The target is a cysteine-rich secretory protein family protein from Enhygromyxa salina, or possibly one domain of it.

Target sequence: MICAGTGACTGTQADPEQPEVPADVEYCASVSAWDPALAQLEDQVLVAVNERRAAGAMCGPDSFEPAQPLTMDPALRCAARRHAVDMGAQDYFSNLDPDGLTFADRADLAEYDGAALSQNIGARQTTAEQVVTAIMGSNGLCAQLMDPAANEIGIGHAPDTDAKYVRYWAQVFGER

Starting minibinder: RRRRRRYRRRGPNGTLEVIEVVAVEEEDDEDTQPFSTERIRVRVDENGEEYEEYEEEYVEVPIQ

The two are predicted to dock like this:
């Protein structure tokens, strides 16, 4: 795609003018140069999440009405990618990293200026539909995905062939 | 299917401390797909002071 006059339209290809994570935040530097295939999987999770939110859902006994779509936020995406990478690199599966950092701490490090509400993590799934279907099958994770208070999300997916589960996913939900 | 729910809050030194665990289950990680969620809730203690509670749920789904 080529846009005249602004140059910003050329950023839709691989141009840093539209960065997937904050370009000027040091915490996010390690997750800014991202495999396009991994980024596409993250975007596909967003689509699947928004399809489920638009439809409404039963999370076990709890009914959730259709919710507004979430917007991918670069700072939350940075936080999610950092955690997914770290789970693989240090070979653990937990919402807290080994140093005790929470999803809210990571959102702060990424300079997210909204409120980080919650996080979902998963491992081993290879497609966005596998991730979202599994989330909807667990009452707690389903309720977070359907939470009407959230309006932003960050999604990170990182493989690590040396790690126990090989593929790690994180979603951080926020309210701006 | 293994499940765990854990509640945490920040202690005086800024580290998260476990305040309650409901149903602790042994992890069988070779044959499962692990999932977990964590959320922040603002709670009020017996002295009327607000604190953030981190509620975590862990679940394993068998590989299909």
């Amino acid at each position: 795609m080529i846009c005249a006059g602004t140059g910003a339209c050329t950023g839709t290809q691989a141009d840093p003018e539209q960065p997937e994570v904050p370009a000027d935040v040091e915490y996010c530097a390690s997750v800014s140069a991202w495999d396009p295939a991994l980024a596409q999987l993250e975007d596909q999770v967003l689509v699947a999440v928004n399809e489920r939110r638009a439809a409404g859902a039963m999370c076990g006994p709890d009914s959730f009405e259709p919710a507004q779509p979430l917007t991918m936020d670069p700072a939350l995406r940075c936080a999610a990618r950092r955690h997914a990478v770290d789970m693989g690199a240090q070979d653990y599966f937990s919402n807290l990293d080994p140093d005790g950092l929470t999803f809210a701490d990571r959102a702060d490090l990424a300079e997210y200026d909204g409120a980080a509400l919650s996080q979902n993590i998963g491992a081993r799934q290879t497609t966005a539909e596998q991730v979202v279907t599994a989330i909807m099958g667990s009452n707690g994770l389903c309720a977070q995905l359907m939470d009407p208070a959230a309006n932003e999300i960050g999604i990170g997916h990182a493989p690590d062939t040396d790690a126990k589960y090989v593929r790690y996913w994180a979603q951080v939900f926020g309210e701006r | 299917r293994r499940r765990r729910r854990r509640y945490r809050r920040r202690g005086p030194n800024g580290t998260l401390e476990v305040i309650e665990v409901v149903a602790v289950e042994e992890e069988d990680d070779e044959d499962t797909q692990p999932f977990s969620t964590e959320r922040i809730r603002v709670r009020v203690d017996e002295n009327g002071e607000e604190y953030e509670e981190y509620e975590e749920e862990y679940v394993e789904v068998p590989i299909q």

All structures and binding effects here are computational predictions; nothing was measured experimentally.

Asp29Glu/Thr37His yields a binder predicted to grip the target about as firmly as the starting design, which remains the template for further changes. Binder residue 29 makes no steady contact in either form. On the binder's third strand, Thr37 hydrogen-bonds to the target's Asn120, Gln144 and Gln119 backbone. Histidine keeps only the Gln144 bond, but adds Gly140 to the existing packing, which may compensate.

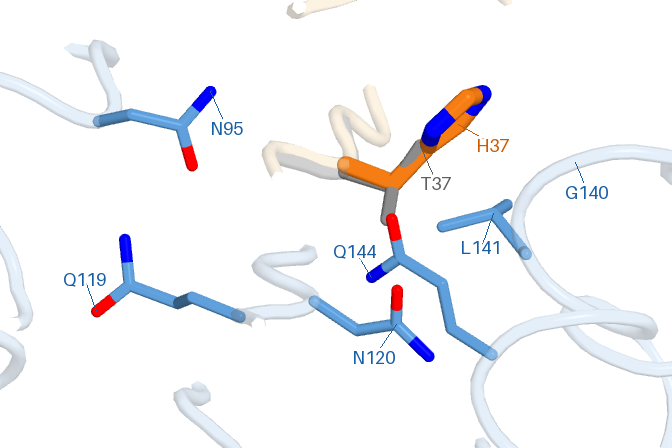
Thr37His near the target's Gln119, Asn120 and Gln144, with the old side chain gray, the new one orange and target residues blue. These views use one predicted model apiece and draw its polar contacts as dashes; a bond that most other predictions lack is treated as absent in the text.

When Leu16Phe/Glu38Arg is introduced into the template, predicted binding declines sharply, and no reliable complex emerges. In the template, Leu16 on the second strand rests against the target's Leu96 and Thr102, and Glu38 against its Asn95 and Phe103. Either the bulky ring or the charge reversal could be responsible.

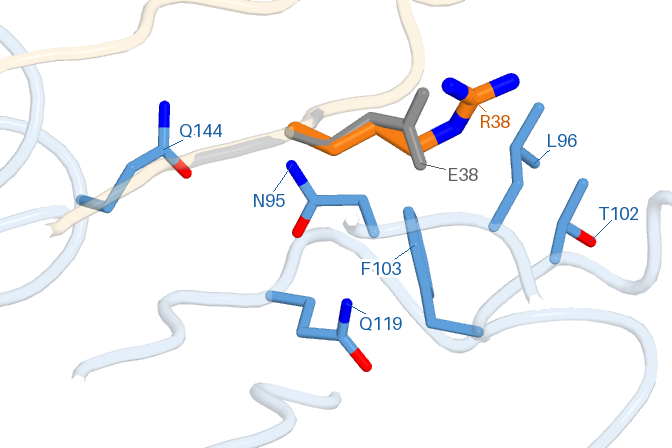
Glu38Arg with the target's Asn95, Phe103 and Gln119.

Under Asp29Glu/Ser36Phe, predicted binding is worse. Ser36 hydrogen-bonds to the target's Asn95. Phenylalanine keeps the backbone pairing with target Ile121 and spreads over Phe93, Ser94 and Asn95, but has no hydroxyl to make that bond. Since Asp29Glu appeared earlier without apparent harm, losing the small polar serine is the likelier cause.

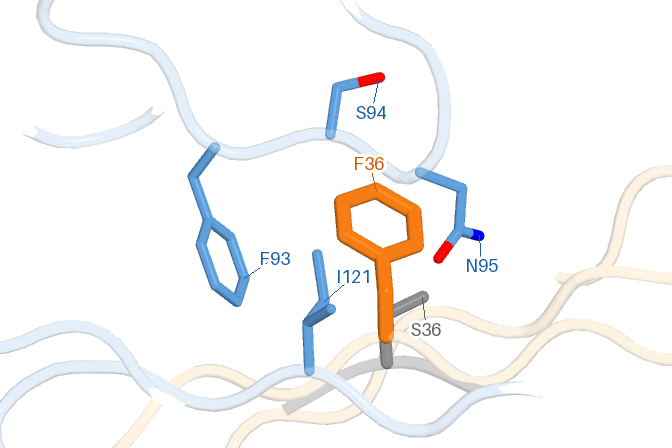
Ser36Phe with the target's Phe93, Ser94, Asn95 and Ile121.

Glu27Lys/Glu57Pro yields a binder expected to grip far less firmly, and its placement on the target is uncertain. Glu27 lies in a loop without steady contact, and Glu57 only grazes the target's Gly140, so lost contacts explain little. Proline may instead distort the binder's fourth strand.

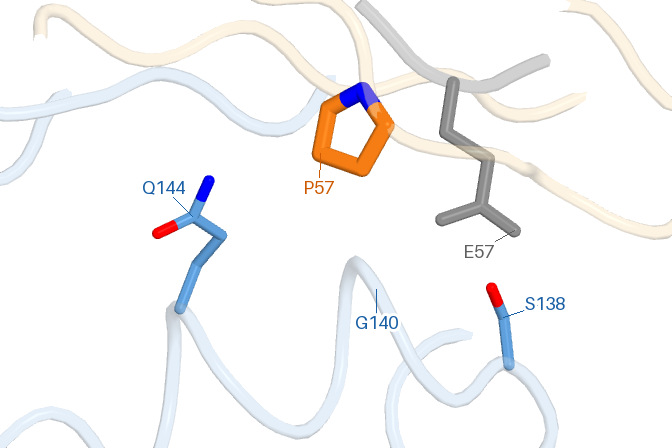
Glu57Pro with the target's Ser138, Gly140 and Gln144.

With Arg10Met/Glu56Leu in the template, modelled binding falls steeply, again without a dependable complex. Arg10 on the first strand forms a salt bridge with the target's Asp105, and Glu56 on the fourth hydrogen-bonds to its Asn95. Hydrophobic side chains can make neither interaction, though the two losses cannot be weighed separately.

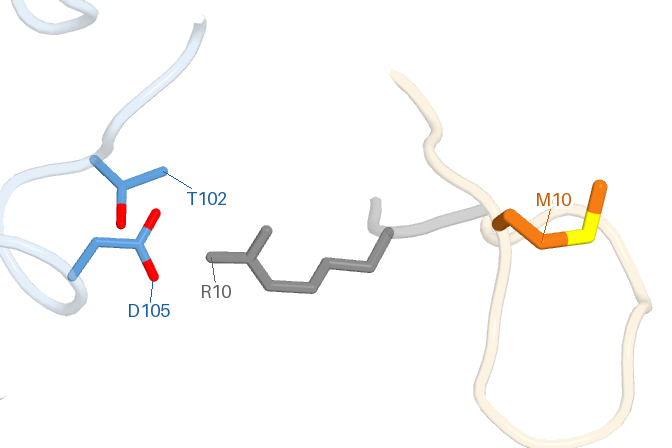
Arg10Met, laid onto the earlier design's pose, with the target's Thr102 and Asp105.

Under Thr37Phe/Arg39Val, binding is predicted to be worse. Valine touches the target's Ser118 as arginine did. Phe37 lies against target Asn120, Gly140 and Leu141 but gives up all of threonine's hydrogen bonds. Histidine kept the one to Gln144, which suggests that a ring here needs some polar character.

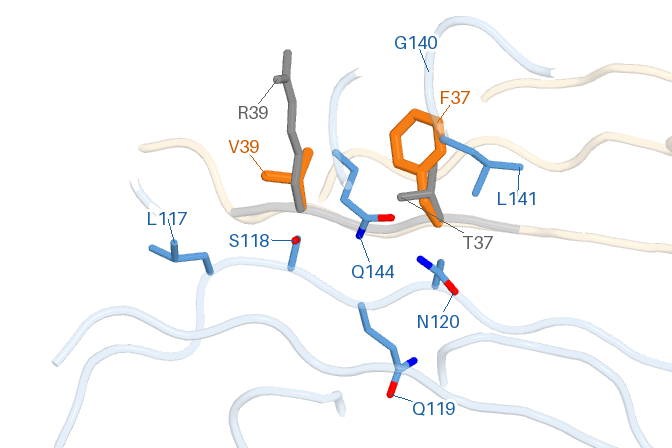
Thr37Phe/Arg39Val with the target's Ser118, Asn120, Leu141 and Gln144.

Leu16Phe/Ser36Leu gives a binder predicted to hold the target less firmly. Phe16 meets the same target residues as leucine, Leu96 and Thr102. Leu36 loses the hydrogen bond to target Asn95, and the binder's Tyr58 leaves target Phe93. Once more, a larger hydrophobic group seems a poor exchange for serine.

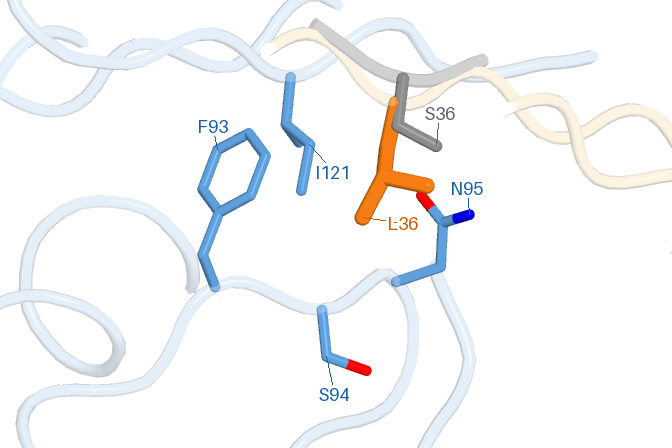
Ser36Leu with the target's Phe93, Asn95 and Ile121.

When Glu30Tyr/Ser36Asn is introduced, predicted binding declines greatly, and the binder cannot be placed with confidence. Glu30, in a loop, has no steady contact to lose. Asparagine is polar but larger than serine, so size may matter beside the target's Asn95, although the tyrosine could also be at fault.

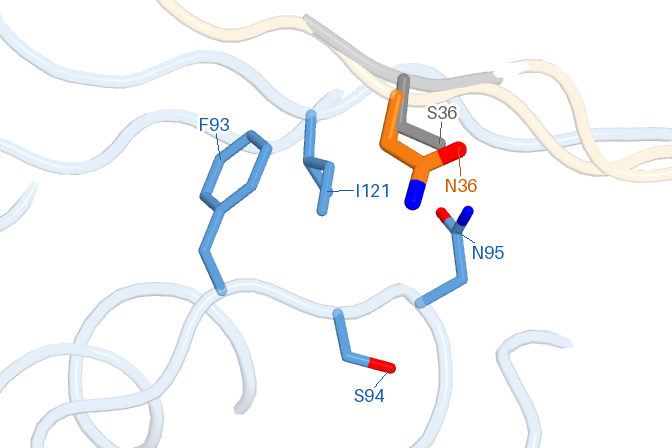
Ser36Asn with the target's Phe93, Asn95 and Ile121.

Under Gln33Phe/Phe35Leu, predicted binding is better, and this variant becomes the template. Both positions are on the third strand. Gln33 only brushes the target, whereas phenylalanine lies against its Arg124, Gln125 and Gln130, whose long side chains offer a ring some surface. Leu35 gives up target Gly122 and Gln125 but keeps the hydrophobic Ala134 and Leu141. The gain may come from either substitution or both.

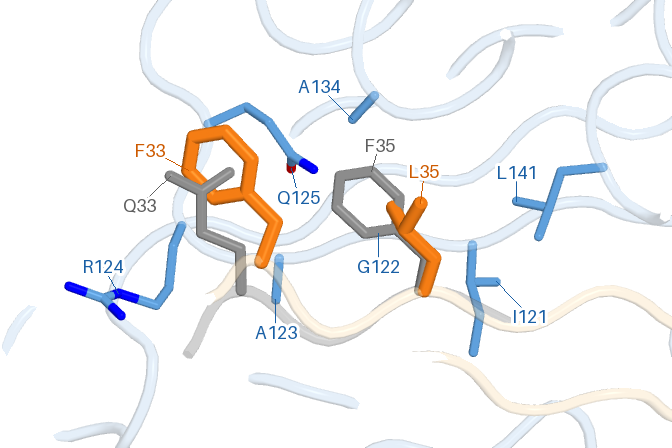
Gln33Phe/Phe35Leu with the target's Arg124, Gln125, Ala134 and Leu141.

Tyr7Val/Thr32Ala yields a binder predicted to grip more firmly than the template, and both substitutions are carried forward. Residue 7 has no steady target contact before or after. Residue 32 bonds to the target's Arg124 through its backbone, which alanine preserves. The contacts do not explain this gain.

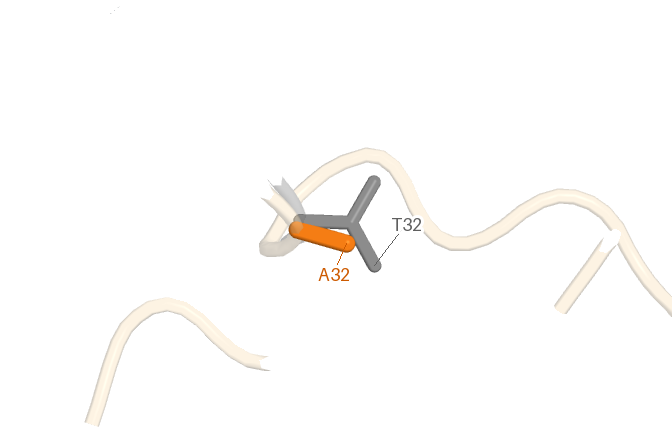
Thr32Ala, with no target residue close enough to be drawn.

When Pro34Ile/Ile63Arg is introduced, predicted binding holds about steady, and the template stays. Isoleucine keeps proline's backbone pairing with the target's Ala123 and its packing against Phe93 and Tyr165, but no longer packs against Ala123 or Arg124. Arg63 brings a like charge near target Arg124. New contacts elsewhere, including binder Leu35 with target Ile135, may offset these drawbacks.

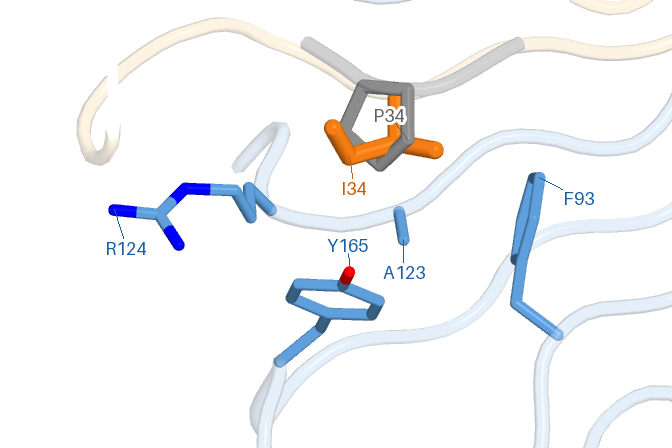
Pro34Ile with the target's Phe93, Ala123, Arg124 and Tyr165.

Under Glu30Arg/Ile40Leu, computed binding is better, making this the new template. Residue 30 loses a backbone hydrogen bond to the target's Arg124 that it had acquired. Leu40, like isoleucine, pairs with the backbone of target Leu117 and sits against Phe103. The binder's Tyr54 gains a hydrogen bond to target Thr102 and contact with Ala104, so the benefit may be indirect.

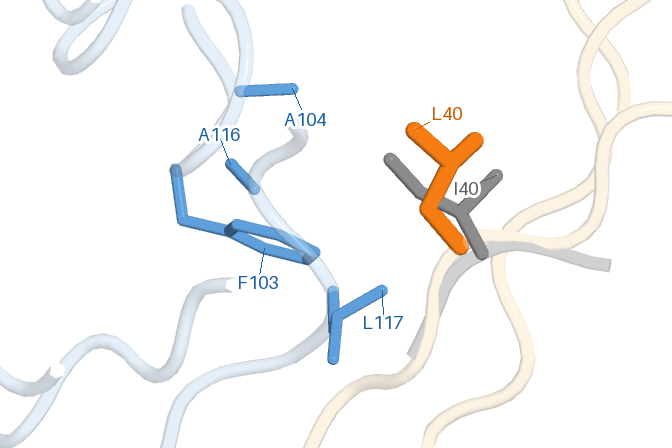
Ile40Leu with the target's Phe103, Ala104 and Leu117.

Thr37Ser/Glu60Val yields a binder expected to grip less firmly. Residue 60 makes no steady contact either way. Ser37 still touches the target's Leu141 and gains a backbone bond to Asn95, but loses the hydrogen bonds to Gln119, Asn120 and Gln144. Threonine's methyl group may hold its hydroxyl in position. A salt bridge from binder Asp31 to target Arg124 also disappears.

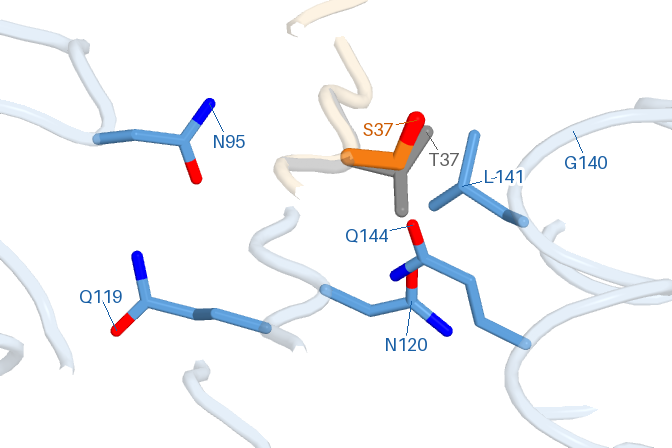
Thr37Ser with the target's Gln119, Asn120, Leu141 and Gln144.

When Leu16Thr/Ala32Glu enters the template, predicted binding drops sharply. The shorter, more polar Thr16 loses leucine's contact with the target's Leu96 and Thr102, while Glu32 keeps the backbone bond to target Arg124. Lost hydrophobic packing is the most visible explanation, though the glutamate may contribute.

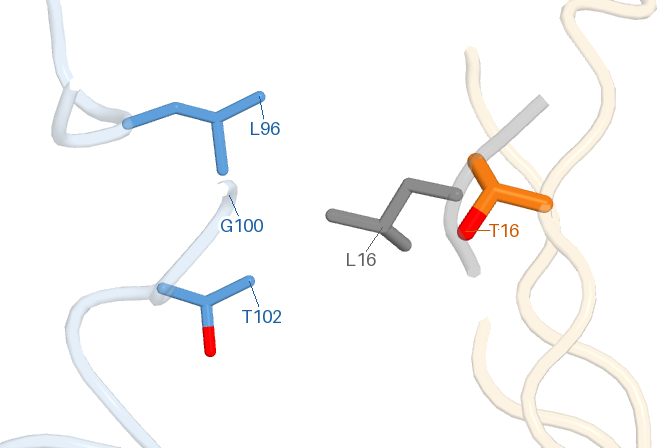
Leu16Thr with the target's Leu96, Gly100 and Thr102.

Under Arg8Phe/Tyr54Asp, modelled binding is worse. Phe8 rests on the target's Leu96 as arginine did. Tyr54, on the fourth strand, covers target Thr102, Phe103 and Ala104 and hydrogen-bonds to Thr102, whereas aspartate hardly reaches Thr102. A short, charged side chain probably cannot replace the ring on this largely nonpolar patch.

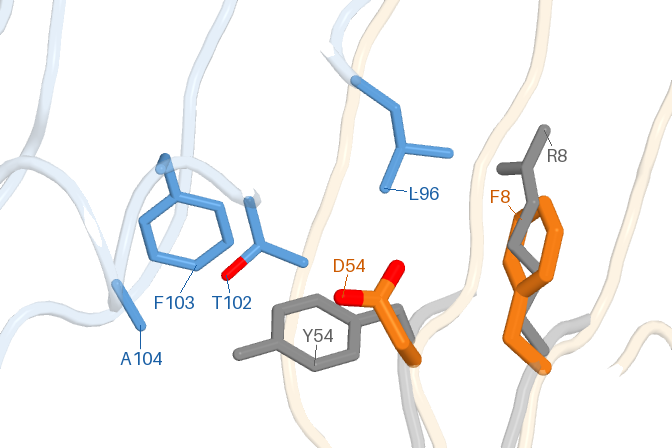
Arg8Phe/Tyr54Asp with the target's Leu96, Thr102, Phe103 and Ala104.

Pro34Phe/Glu38Tyr produces a binder predicted to grip far less firmly. Phe34 keeps proline's partners, and Tyr38 adds the target's Leu96 and Thr102 to those of glutamate. Meanwhile, binder Leu16 loses target Thr102 and binder Tyr54 loses target Ala104. The new rings may crowd well-placed neighbors, so touching more of the target need not help.

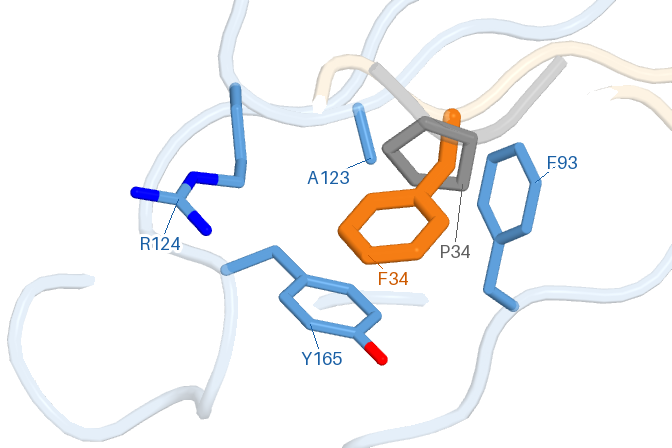
Pro34Phe with the target's Phe93, Ala123, Arg124 and Tyr165.

When Arg10Ala/Leu35Phe is introduced, predicted binding declines steeply. The restored Phe35 regains the target's Gly122 and Gln125 and adds Ile135, but alanine cannot form the salt bridge to target Asp105. Arg10Met was also part of a large decline, which points toward the lost charge, although returning to phenylalanine may cost something too.

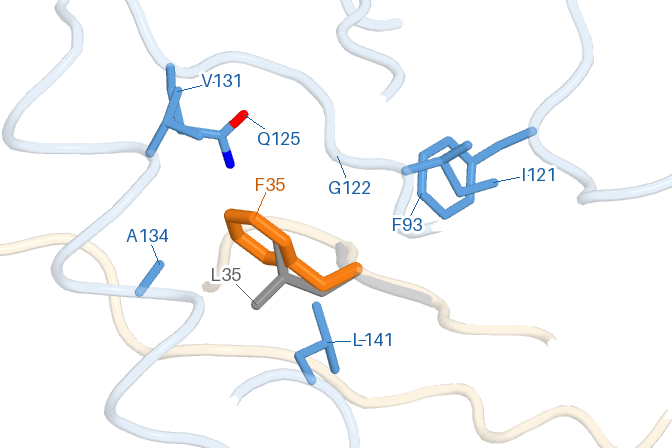
Leu35Phe with the target's Gly122, Gln125, Ala134 and Leu141.

Under Pro34Tyr/Tyr54Trp, predicted binding is much worse. Tyr34 keeps its backbone pairing with the target's Ala123 but stops packing against it. Trp54 covers the same patch as tyrosine without the hydrogen bond to target Thr102. The binder's Arg10 also loses target Asp105, and its Leu40 loses target Phe103, suggesting that the extra bulk shifts the surrounding interface.

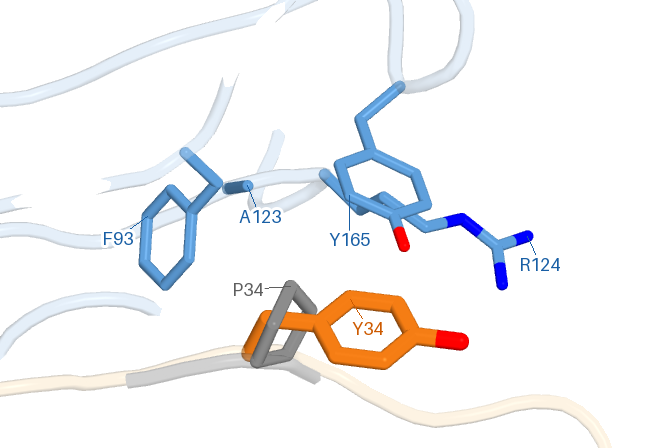
Pro34Tyr with the target's Phe93, Ala123, Arg124 and Tyr165.

Thr37Ser/Glu38Pro yields a binder predicted to grip far less firmly, with no trustworthy model of the complex. Thr37Ser earlier allowed a complex to form, so proline is the stronger suspect. Glu38 pairs with the backbone of the target's Gln119, and proline, lacking an amide hydrogen, would probably disrupt that pairing.

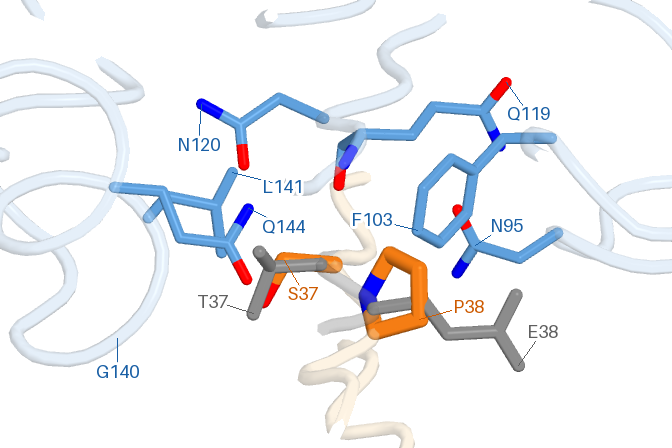
Thr37Ser/Glu38Pro with the target's Asn95, Phe103, Gln119 and Gln144.

The best design overall combines Gln33Phe/Phe35Leu, Tyr7Val/Thr32Ala and Glu30Arg/Ile40Leu. It is predicted to bind far better than the starting design, with a confidently modelled interface.

Final sequence: RRRRRRVRRRGPNGTLEVIEVVAVEEEDDRDAFPLSTERLRVRVDENGEEYEEYEEEYVEVPIQ

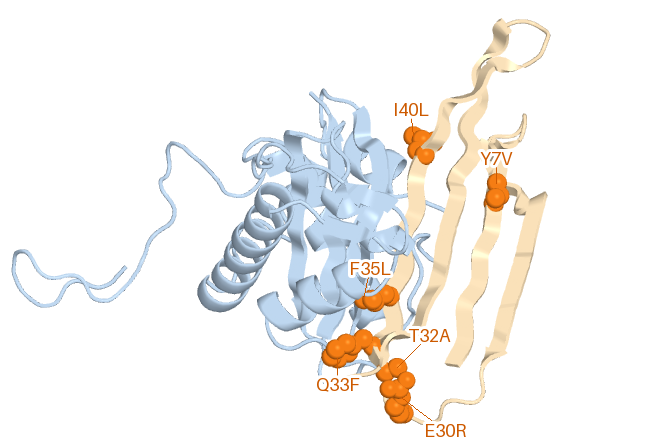
The whole final complex, with the target pale blue, the binder pale orange and side chains that differ from the start as orange spheres.

The predictions favor a binder whose third strand pairs with the target's backbone, through binder residues 34, 36, 38 and 40 and target Ala123, Ile121, Gln119 and Leu117. Along that strand, they favor proline or perhaps isoleucine at 34, a small serine at 36 for target Asn95, and threonine at 37 for target Asn120 and Gln144, with histidine tolerated. Glutamate is best kept at 38. The gains include an aromatic ring at 33 beside target Arg124 and Gln125, leucine at 35 against Ala134 and Leu141, and leucine at 40 against Phe103, though each arrived with a second substitution.

On the binder's other strands, the predictions favor a positive charge at 10 for target Asp105, a hydrophobic leucine at 16 for Leu96 and Thr102, tyrosine at 54 over Thr102 to Ala104, and a polar partner at 56 for Asn95. They argue against new prolines at 38 and 57, aromatic rings at 34 and 38, anything larger than serine at 36, and trading hydrogen bonds or salt bridges for extra hydrophobic bulk.